Biochemist: The target is a plasmid stabilization protein from Acidilobus, possibly just one domain, and the binder is a nanobody.

Target: MSAYKHEAVVRESFEKTFRKLEDEVKERVRKRVEELLQGQAFWKPLRGPLRGLKATRVGKWRIIFSDKKPCVIDLLYLSPRETAYERL

Starting binder: QVQLQESGGGLVQAGGSLRLSCAASEHLSSGWALGWFRQAPGKEREFVAAIRWGSGSTYYADSVKGRFTISRDNAKRTQYLQMSSLKPEDTAVYYCAANFLSLNPGNPSAADYWGQGTQVTVSS

Here is the predicted structure of the unmutated complex.
Amino acid sequence: MSAYKHEAVVRESFEKTFRKLEDEVKERVRKRVEELLQGQAFWKPLRGPLRGLKATRVGKWRIIFSDKKPCVIDLLYLSPRETAYERL
Amino acid sequence: QVQLQESGGGLVQAGGSLRLSCAASEHLSSGWALGWFRQAPGKEREFVAAIRWGSGSTYYADSVKGRFTISRDNAKRTQYLQMSSLKPEDTAVYYCAANFLSLNPGNPSAADYWGQGTQVTVSS
């Protein structure tokens, strides 16, 4: 049985942050997104204002995403671990 | 790291056709877009065409619409640019480029990797 396919869709805020990253960090984020697309990334559900979204870590960064649509990973935010949303 | 290898450039008569290829060194997922930019002497590098790897969505500069077609072969990790109705103004070095998660694959600042380029010369 082959692995299922997922497509990545990116929001403007995610891309703006991604483009400003150091090359090494960009590569680590890329690999984590590949893992998400393969269903192989560890993630945690978010609570409070971001309820219904999910997060996965890449060093000090978190990828905030949604997978509510079949076979689609919506990449919404790429934010530091110490953002205000973590304290809610 | 993605390495890109172009091939297929050369000399061709105006009105003729040429097919460029660009092979990627790694497996490409839906997050990638590959494309072509070109640079004529004394000019800035300009967008030609791009294709999103997952969806197959294509993008073209106005100057090549209807004449150039970009396509991909997932199994070979290769994208192709079929150029038809070539004009002397298409003479340039053509560069393969790859970007990951870009909203605008036609923006050269978004390219993460570049090939070394292949020369296309269209004689009148």

Numbering runs sequentially along each chain. Where is the site?

Structural biologist: It spans the target's helical residues from Glu12 to Leu37, strand residues including Glu7, Val10 and Leu75, and nearby loops. Every structure and binding effect here is a computed estimate, not a measurement.

Biochemist: The binder's Phe100, in CDR3, rests against target Arg30, Val33 and Glu34, its backbone bonding to Arg19. Does leucine in place of Phe100 strengthen or weaken the complex?

Structural biologist: It is predicted to weaken it. No reliable binding pose emerges, perhaps because leucine lacks the ring's broad surface.

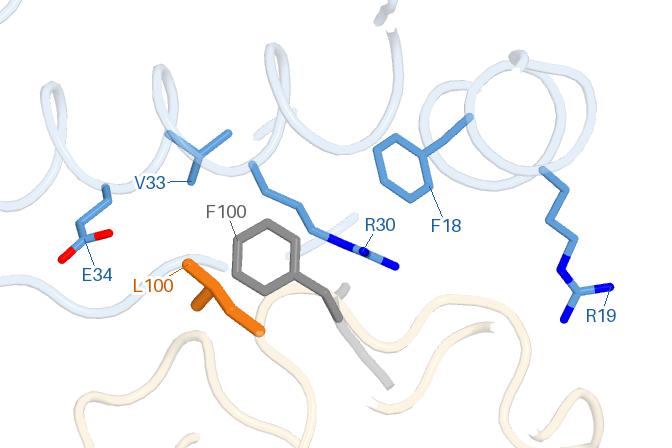
Leucine (orange) in place of Phe100 (gray), with target Arg19, Arg30, Val33 and Glu34 (blue). Dashes in these pictures mark polar contacts in a single prediction; a bond that most other predictions lack is treated as absent in the text.

Biochemist: Binder Leu103 touches target Val10, Glu12 and Glu15, while Ala110's backbone bonds to target Arg19. Would serine in place of Leu103, with glutamate in place of Ala110, be a step backward?

Structural biologist: Yes, predicted binding worsens, and the pose becomes uncertain. Glutamate might repel target Glu15, but neither replacement can be singled out.

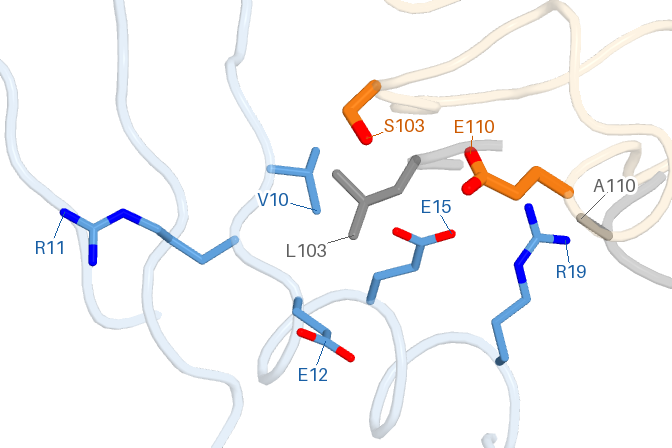
Serine in place of Leu103 and glutamate in place of Ala110, with target Glu12, Glu15 and Arg19.

Biochemist: Would lysine in place of Leu103, at that same patch, make the binder better?

Structural biologist: Probably not; it looks unchanged, so the parent sequence stays. Lysine lies against target Glu12 and bonds to Glu15 through its backbone, but forms no salt bridge. Binder Ser30 loses its bond to target Ala8.

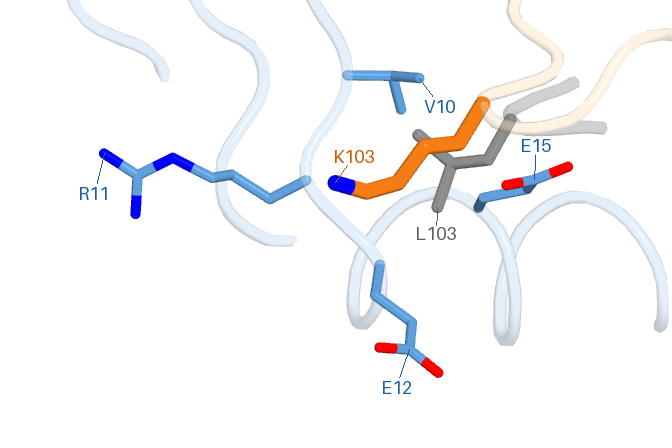
Lysine in place of Leu103, with target Val10, Glu12 and Glu15.

Biochemist: Binder Ser102 only grazes target Glu15 and Arg19. With asparagine in place of Ser102, does binding go down?

Structural biologist: Yes, in the prediction, and no pose is convincing. Such faint contacts don't explain it, though room may be limited.

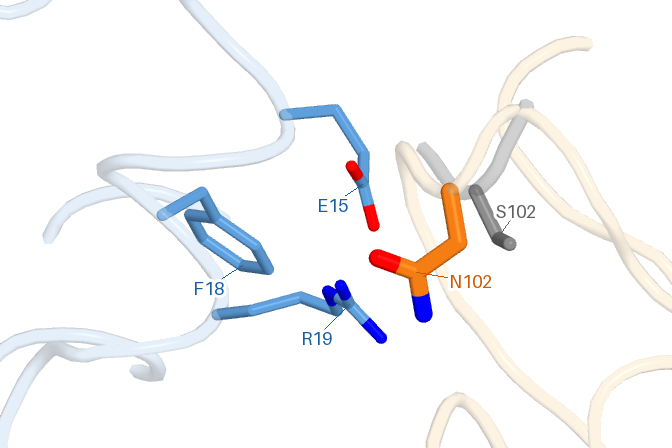
Asparagine in place of Ser102, with target Glu15, Phe18 and Arg19.

Biochemist: Binder Asn99 has no lasting contact, and Phe100 sits against the target's Arg30 helix. With methionine in place of Asn99 and tyrosine in place of Phe100, would binding get stronger?

Structural biologist: Yes, it is expected to, and this becomes the parent sequence. Tyr100 meets target Phe18, Arg30 and Glu34, keeps the Arg19 bond and hydrogen-bonds to Glu34, which binder Trp32 stops doing. A ring with a hydroxyl plausibly suits this partly polar surface, though Met99, still without steady contact, may contribute.

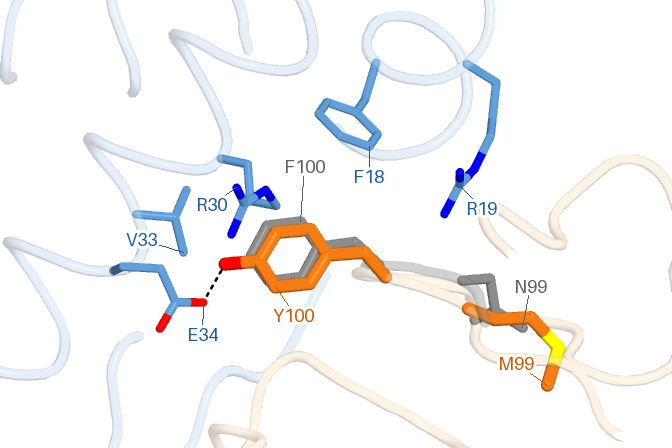
Methionine in place of Asn99 and tyrosine in place of Phe100, with target Phe18, Arg30 and Glu34.

Biochemist: In CDR1, Ser30 hydrogen-bonds to the backbone of target His6 and Ala8. Does glycine in place of Ser30 strengthen or weaken the complex?

Structural biologist: It strengthens the modelled complex and is carried forward. Gly30 bonds backbone to backbone with Ala8, although binder Leu103 loses its packing against target Val10 and Glu15. Glycine may let the loop settle against the strand.

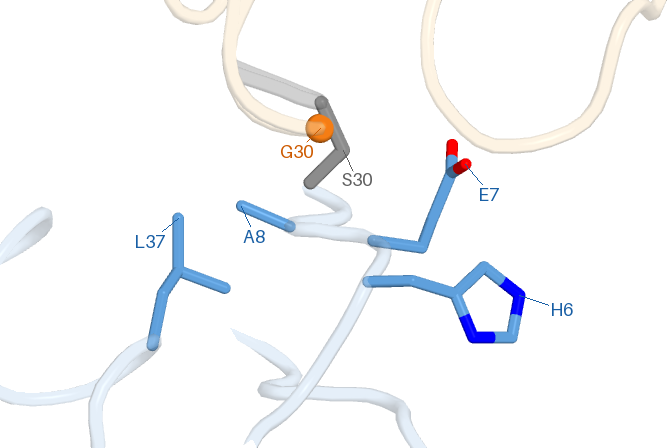
Glycine in place of Ser30, with target His6, Glu7 and Ala8.

Biochemist: Gly54, in CDR2, skims target His6 and Glu7, and binder Ala110 now only brushes Arg19. Would leucine in place of Gly54, with serine in place of Ala110, be a step backward?

Structural biologist: Yes, computed binding worsens. Leu54 additionally grazes target Tyr4, and Ser110 grazes Glu15, but these light contacts don't reveal which is responsible.

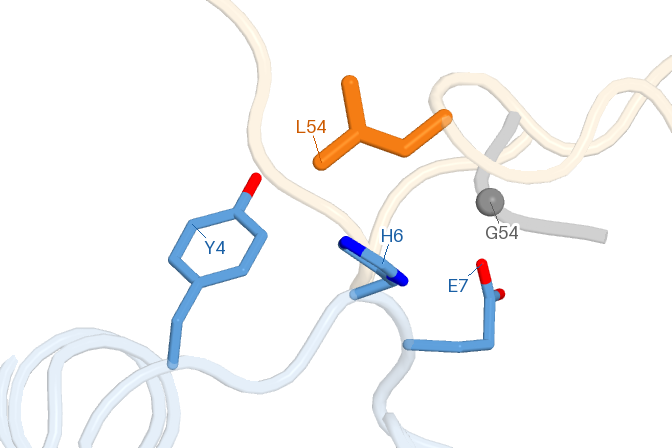
Leucine in place of Gly54, with target Tyr4, His6 and Glu7.

Biochemist: Binder Ser55 hardly reaches target Glu7, while Leu103 contacts Glu12 and bonds to Glu15. Would leucine in place of Ser55, with alanine in place of Leu103, make the binder better?

Structural biologist: Probably, yes; the prediction improves and both are kept. Leu55 bonds to Glu7 through its backbone and packs against it, as binder Arg52 now does. Ala103 keeps the backbone bond and nestles against Glu12 and Glu15. Both loops may fit more closely, but the credit can't be divided.

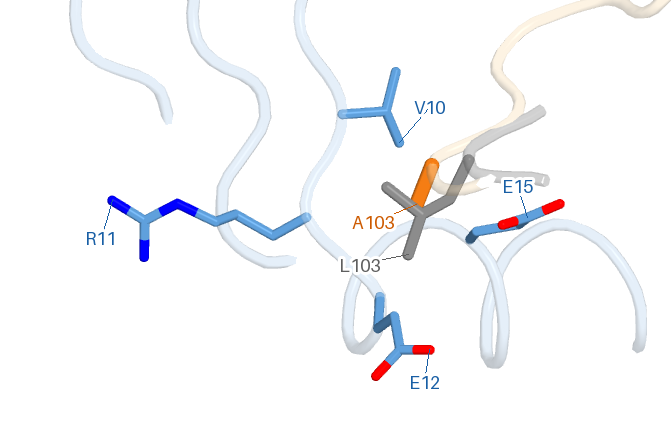
Alanine in place of Leu103, with target Val10, Glu12 and Glu15.

Biochemist: Binder Gly54 still skims target His6 and Glu7. With threonine in place of Gly54, does binding go down?

Structural biologist: Yes, predicted binding falls sharply. Threonine adds only a faint touch of target Lys5, so the cause may lie in the loop's shape.

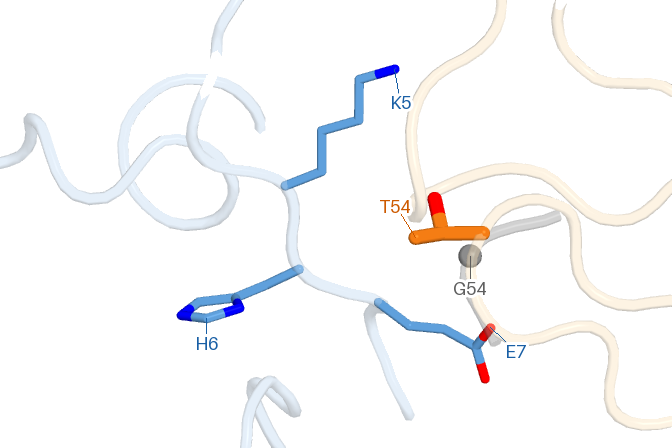
Threonine in place of Gly54, with target Lys5, His6 and Glu7.

Biochemist: If the binder carried asparagine in place of Gly54, would binding get stronger?

Structural biologist: No, it is expected to weaken greatly. Asparagine grazes the same residues as glycine, while binder Tyr100 and Ala103 lose packing against target Glu34 and Glu15, respectively. The loop may need a backbone conformation that glycine adopts most easily.

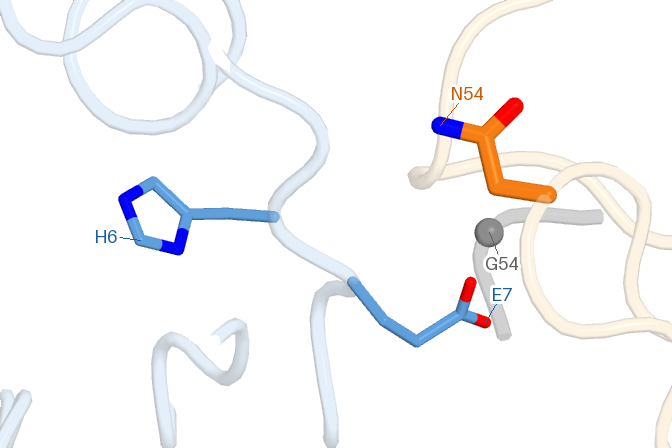
Asparagine in place of Gly54, with target His6 and Glu7.

Biochemist: Binder Tyr100 lies against target Phe18, Arg30 and Glu34, with hydrogen bonds to Arg19, Arg30 and Glu34. Does aspartate in place of Tyr100 strengthen or weaken the complex?

Structural biologist: It weakens the modelled complex severely. Aspartate forms a salt bridge with Arg30 but loses Phe18 and Glu34, and binder Leu101 slips off target Leu75. Charge pairing apparently cannot substitute for the ring.

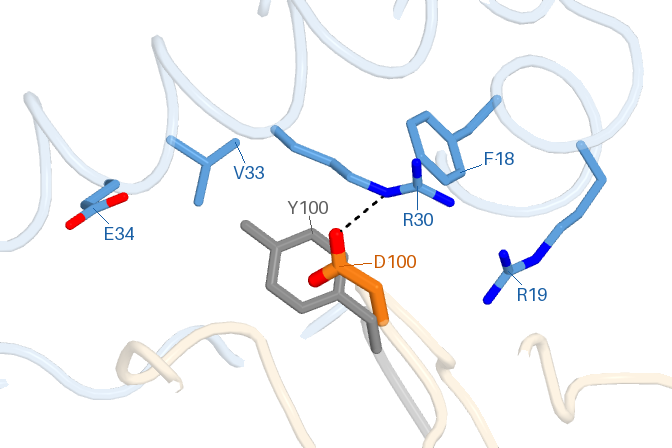
Aspartate in place of Tyr100, with target Phe18, Arg30 and Glu34.

Biochemist: Ala110's backbone bonds to target Arg19 in this parent sequence. Would serine in place of Ala110, alone, be a step backward?

Structural biologist: No, a predicted step forward, and it is retained. Serine keeps that bond and adds one to target Glu15, probably through its hydroxyl. Binder Ser57 also gains a bond to target Glu7, though Ala103 loses packing against Glu15. That suggests Leu54 drives the earlier pair's loss.

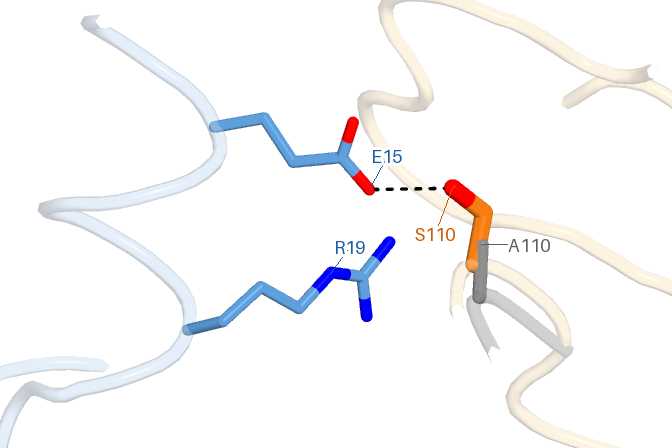
Serine in place of Ala110, with target Glu15 and Arg19.

Biochemist: Binder Ser102 lightly touches target Val10, Glu15 and Arg19. Would alanine in place of Ser102 make the binder better?

Structural biologist: Probably not; the prediction looks unchanged, as do those contacts, and serine stays. Given the asparagine variant, small size seems to matter more than the hydroxyl.

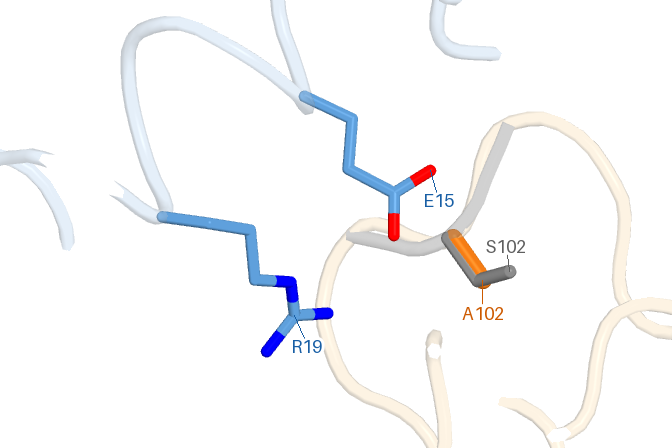
Alanine in place of Ser102, with target Glu15 and Arg19.

Biochemist: Binder Gly106 makes no consistent target contact. With serine in place of Gly106, does binding go down?

Structural biologist: No, computed binding stays level, and glycine remains. Serine also stays clear of the target, which may explain the tolerance, although binder Ser57's bond to Glu7 and Tyr100's packing against Glu34 disappear.

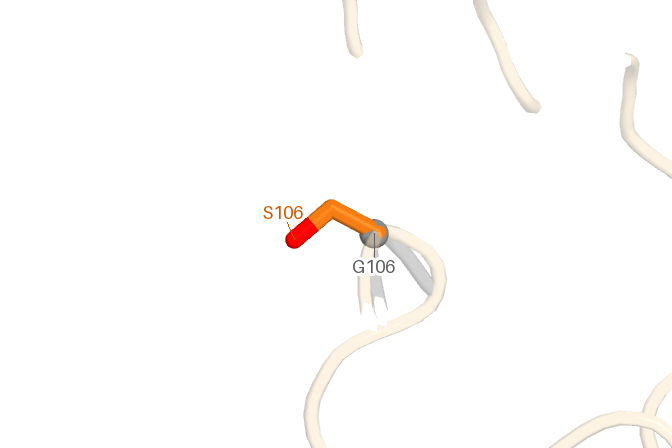
Serine in place of Gly106, with no target residue near enough to draw.

Biochemist: Binder Gly56's backbone bonds to target Glu7, and binder Asp112 forms a salt bridge with Arg19. With aspartate in place of Gly56 and glycine in place of Asp112, would binding get stronger?

Structural biologist: No, it is predicted to weaken drastically. Neither position keeps its contact, the binder shifts, and its Leu55 leaves target Cys71. Repulsion from Glu7, the missing salt bridge, or both could be responsible.

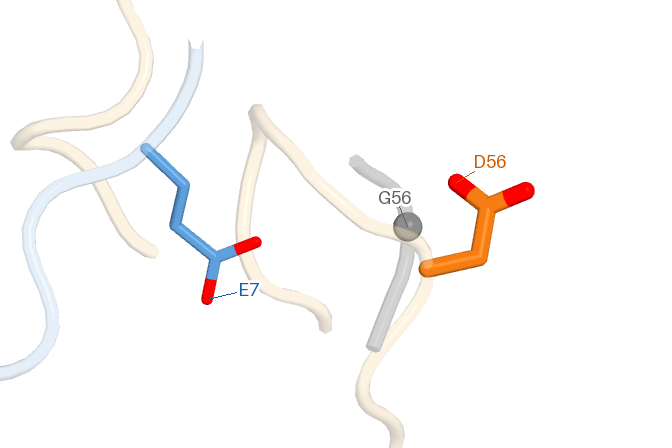
Aspartate in place of Gly56, with target Glu7.

Biochemist: Binder Leu101 sits among target Val10, Phe18, Val33 and Leu75. Does glycine in place of Leu101 strengthen or weaken the complex?

Structural biologist: It weakens the predicted complex greatly, leaving no dependable pose. Removing the side chain presumably leaves that hydrophobic pocket empty.

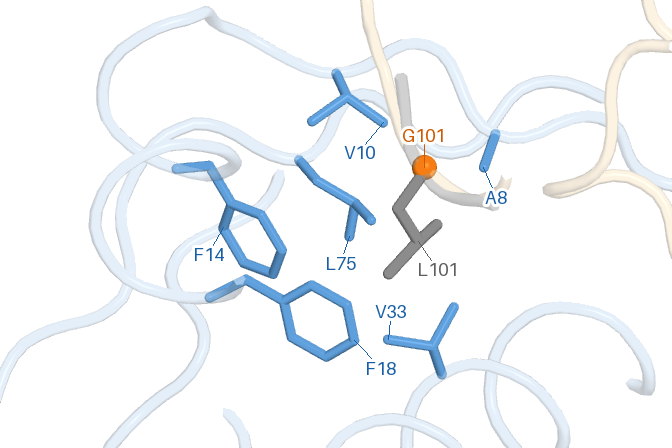
Glycine in place of Leu101, overlaid on the parent sequence's pose, with target Val10, Phe18, Val33 and Leu75.

Biochemist: Which design is best overall?

Structural biologist: The one carrying Gly30, Leu55, Met99, Tyr100, Ala103 and Ser110. It is predicted to bind far better than the start, with a confidently modelled interface.

Final binder: QVQLQESGGGLVQAGGSLRLSCAASEHLSGGWALGWFRQAPGKEREFVAAIRWGLGSTYYADSVKGRFTISRDNAKRTQYLQMSSLKPEDTAVYYCAAMYLSANPGNPSSADYWGQGTQVTVSS

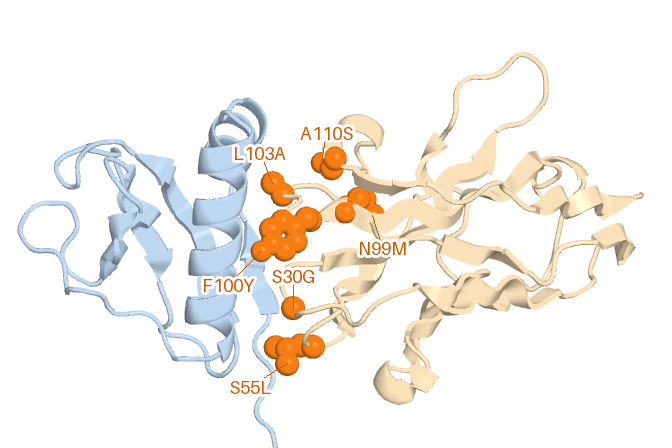
The final complex, with target pale blue, binder pale orange and side chains differing from the start as orange spheres.

Biochemist: What does this target want from a binder?

Structural biologist: The predictions favor a CDR3 with leucine at 101 filling the hydrophobic pocket and an aromatic ring at 100, where tyrosine can also bond to target Glu34. Around target Glu15 and Arg19, they favor a small residue at binder position 102 and serine at 110, with Asp112 supplying a salt bridge; alanine suffices at 103. Along the target's Glu7–Ala8 strand, they favor backbone bonding from binder Gly30, Leu55 and Gly56.

They argue against replacing binder Gly54, enlarging Ser102, or removing the ring at 100 or the side chain at 101. Acidic residues at 56 or 110, near target glutamates, also look risky, though that evidence comes only from paired replacements.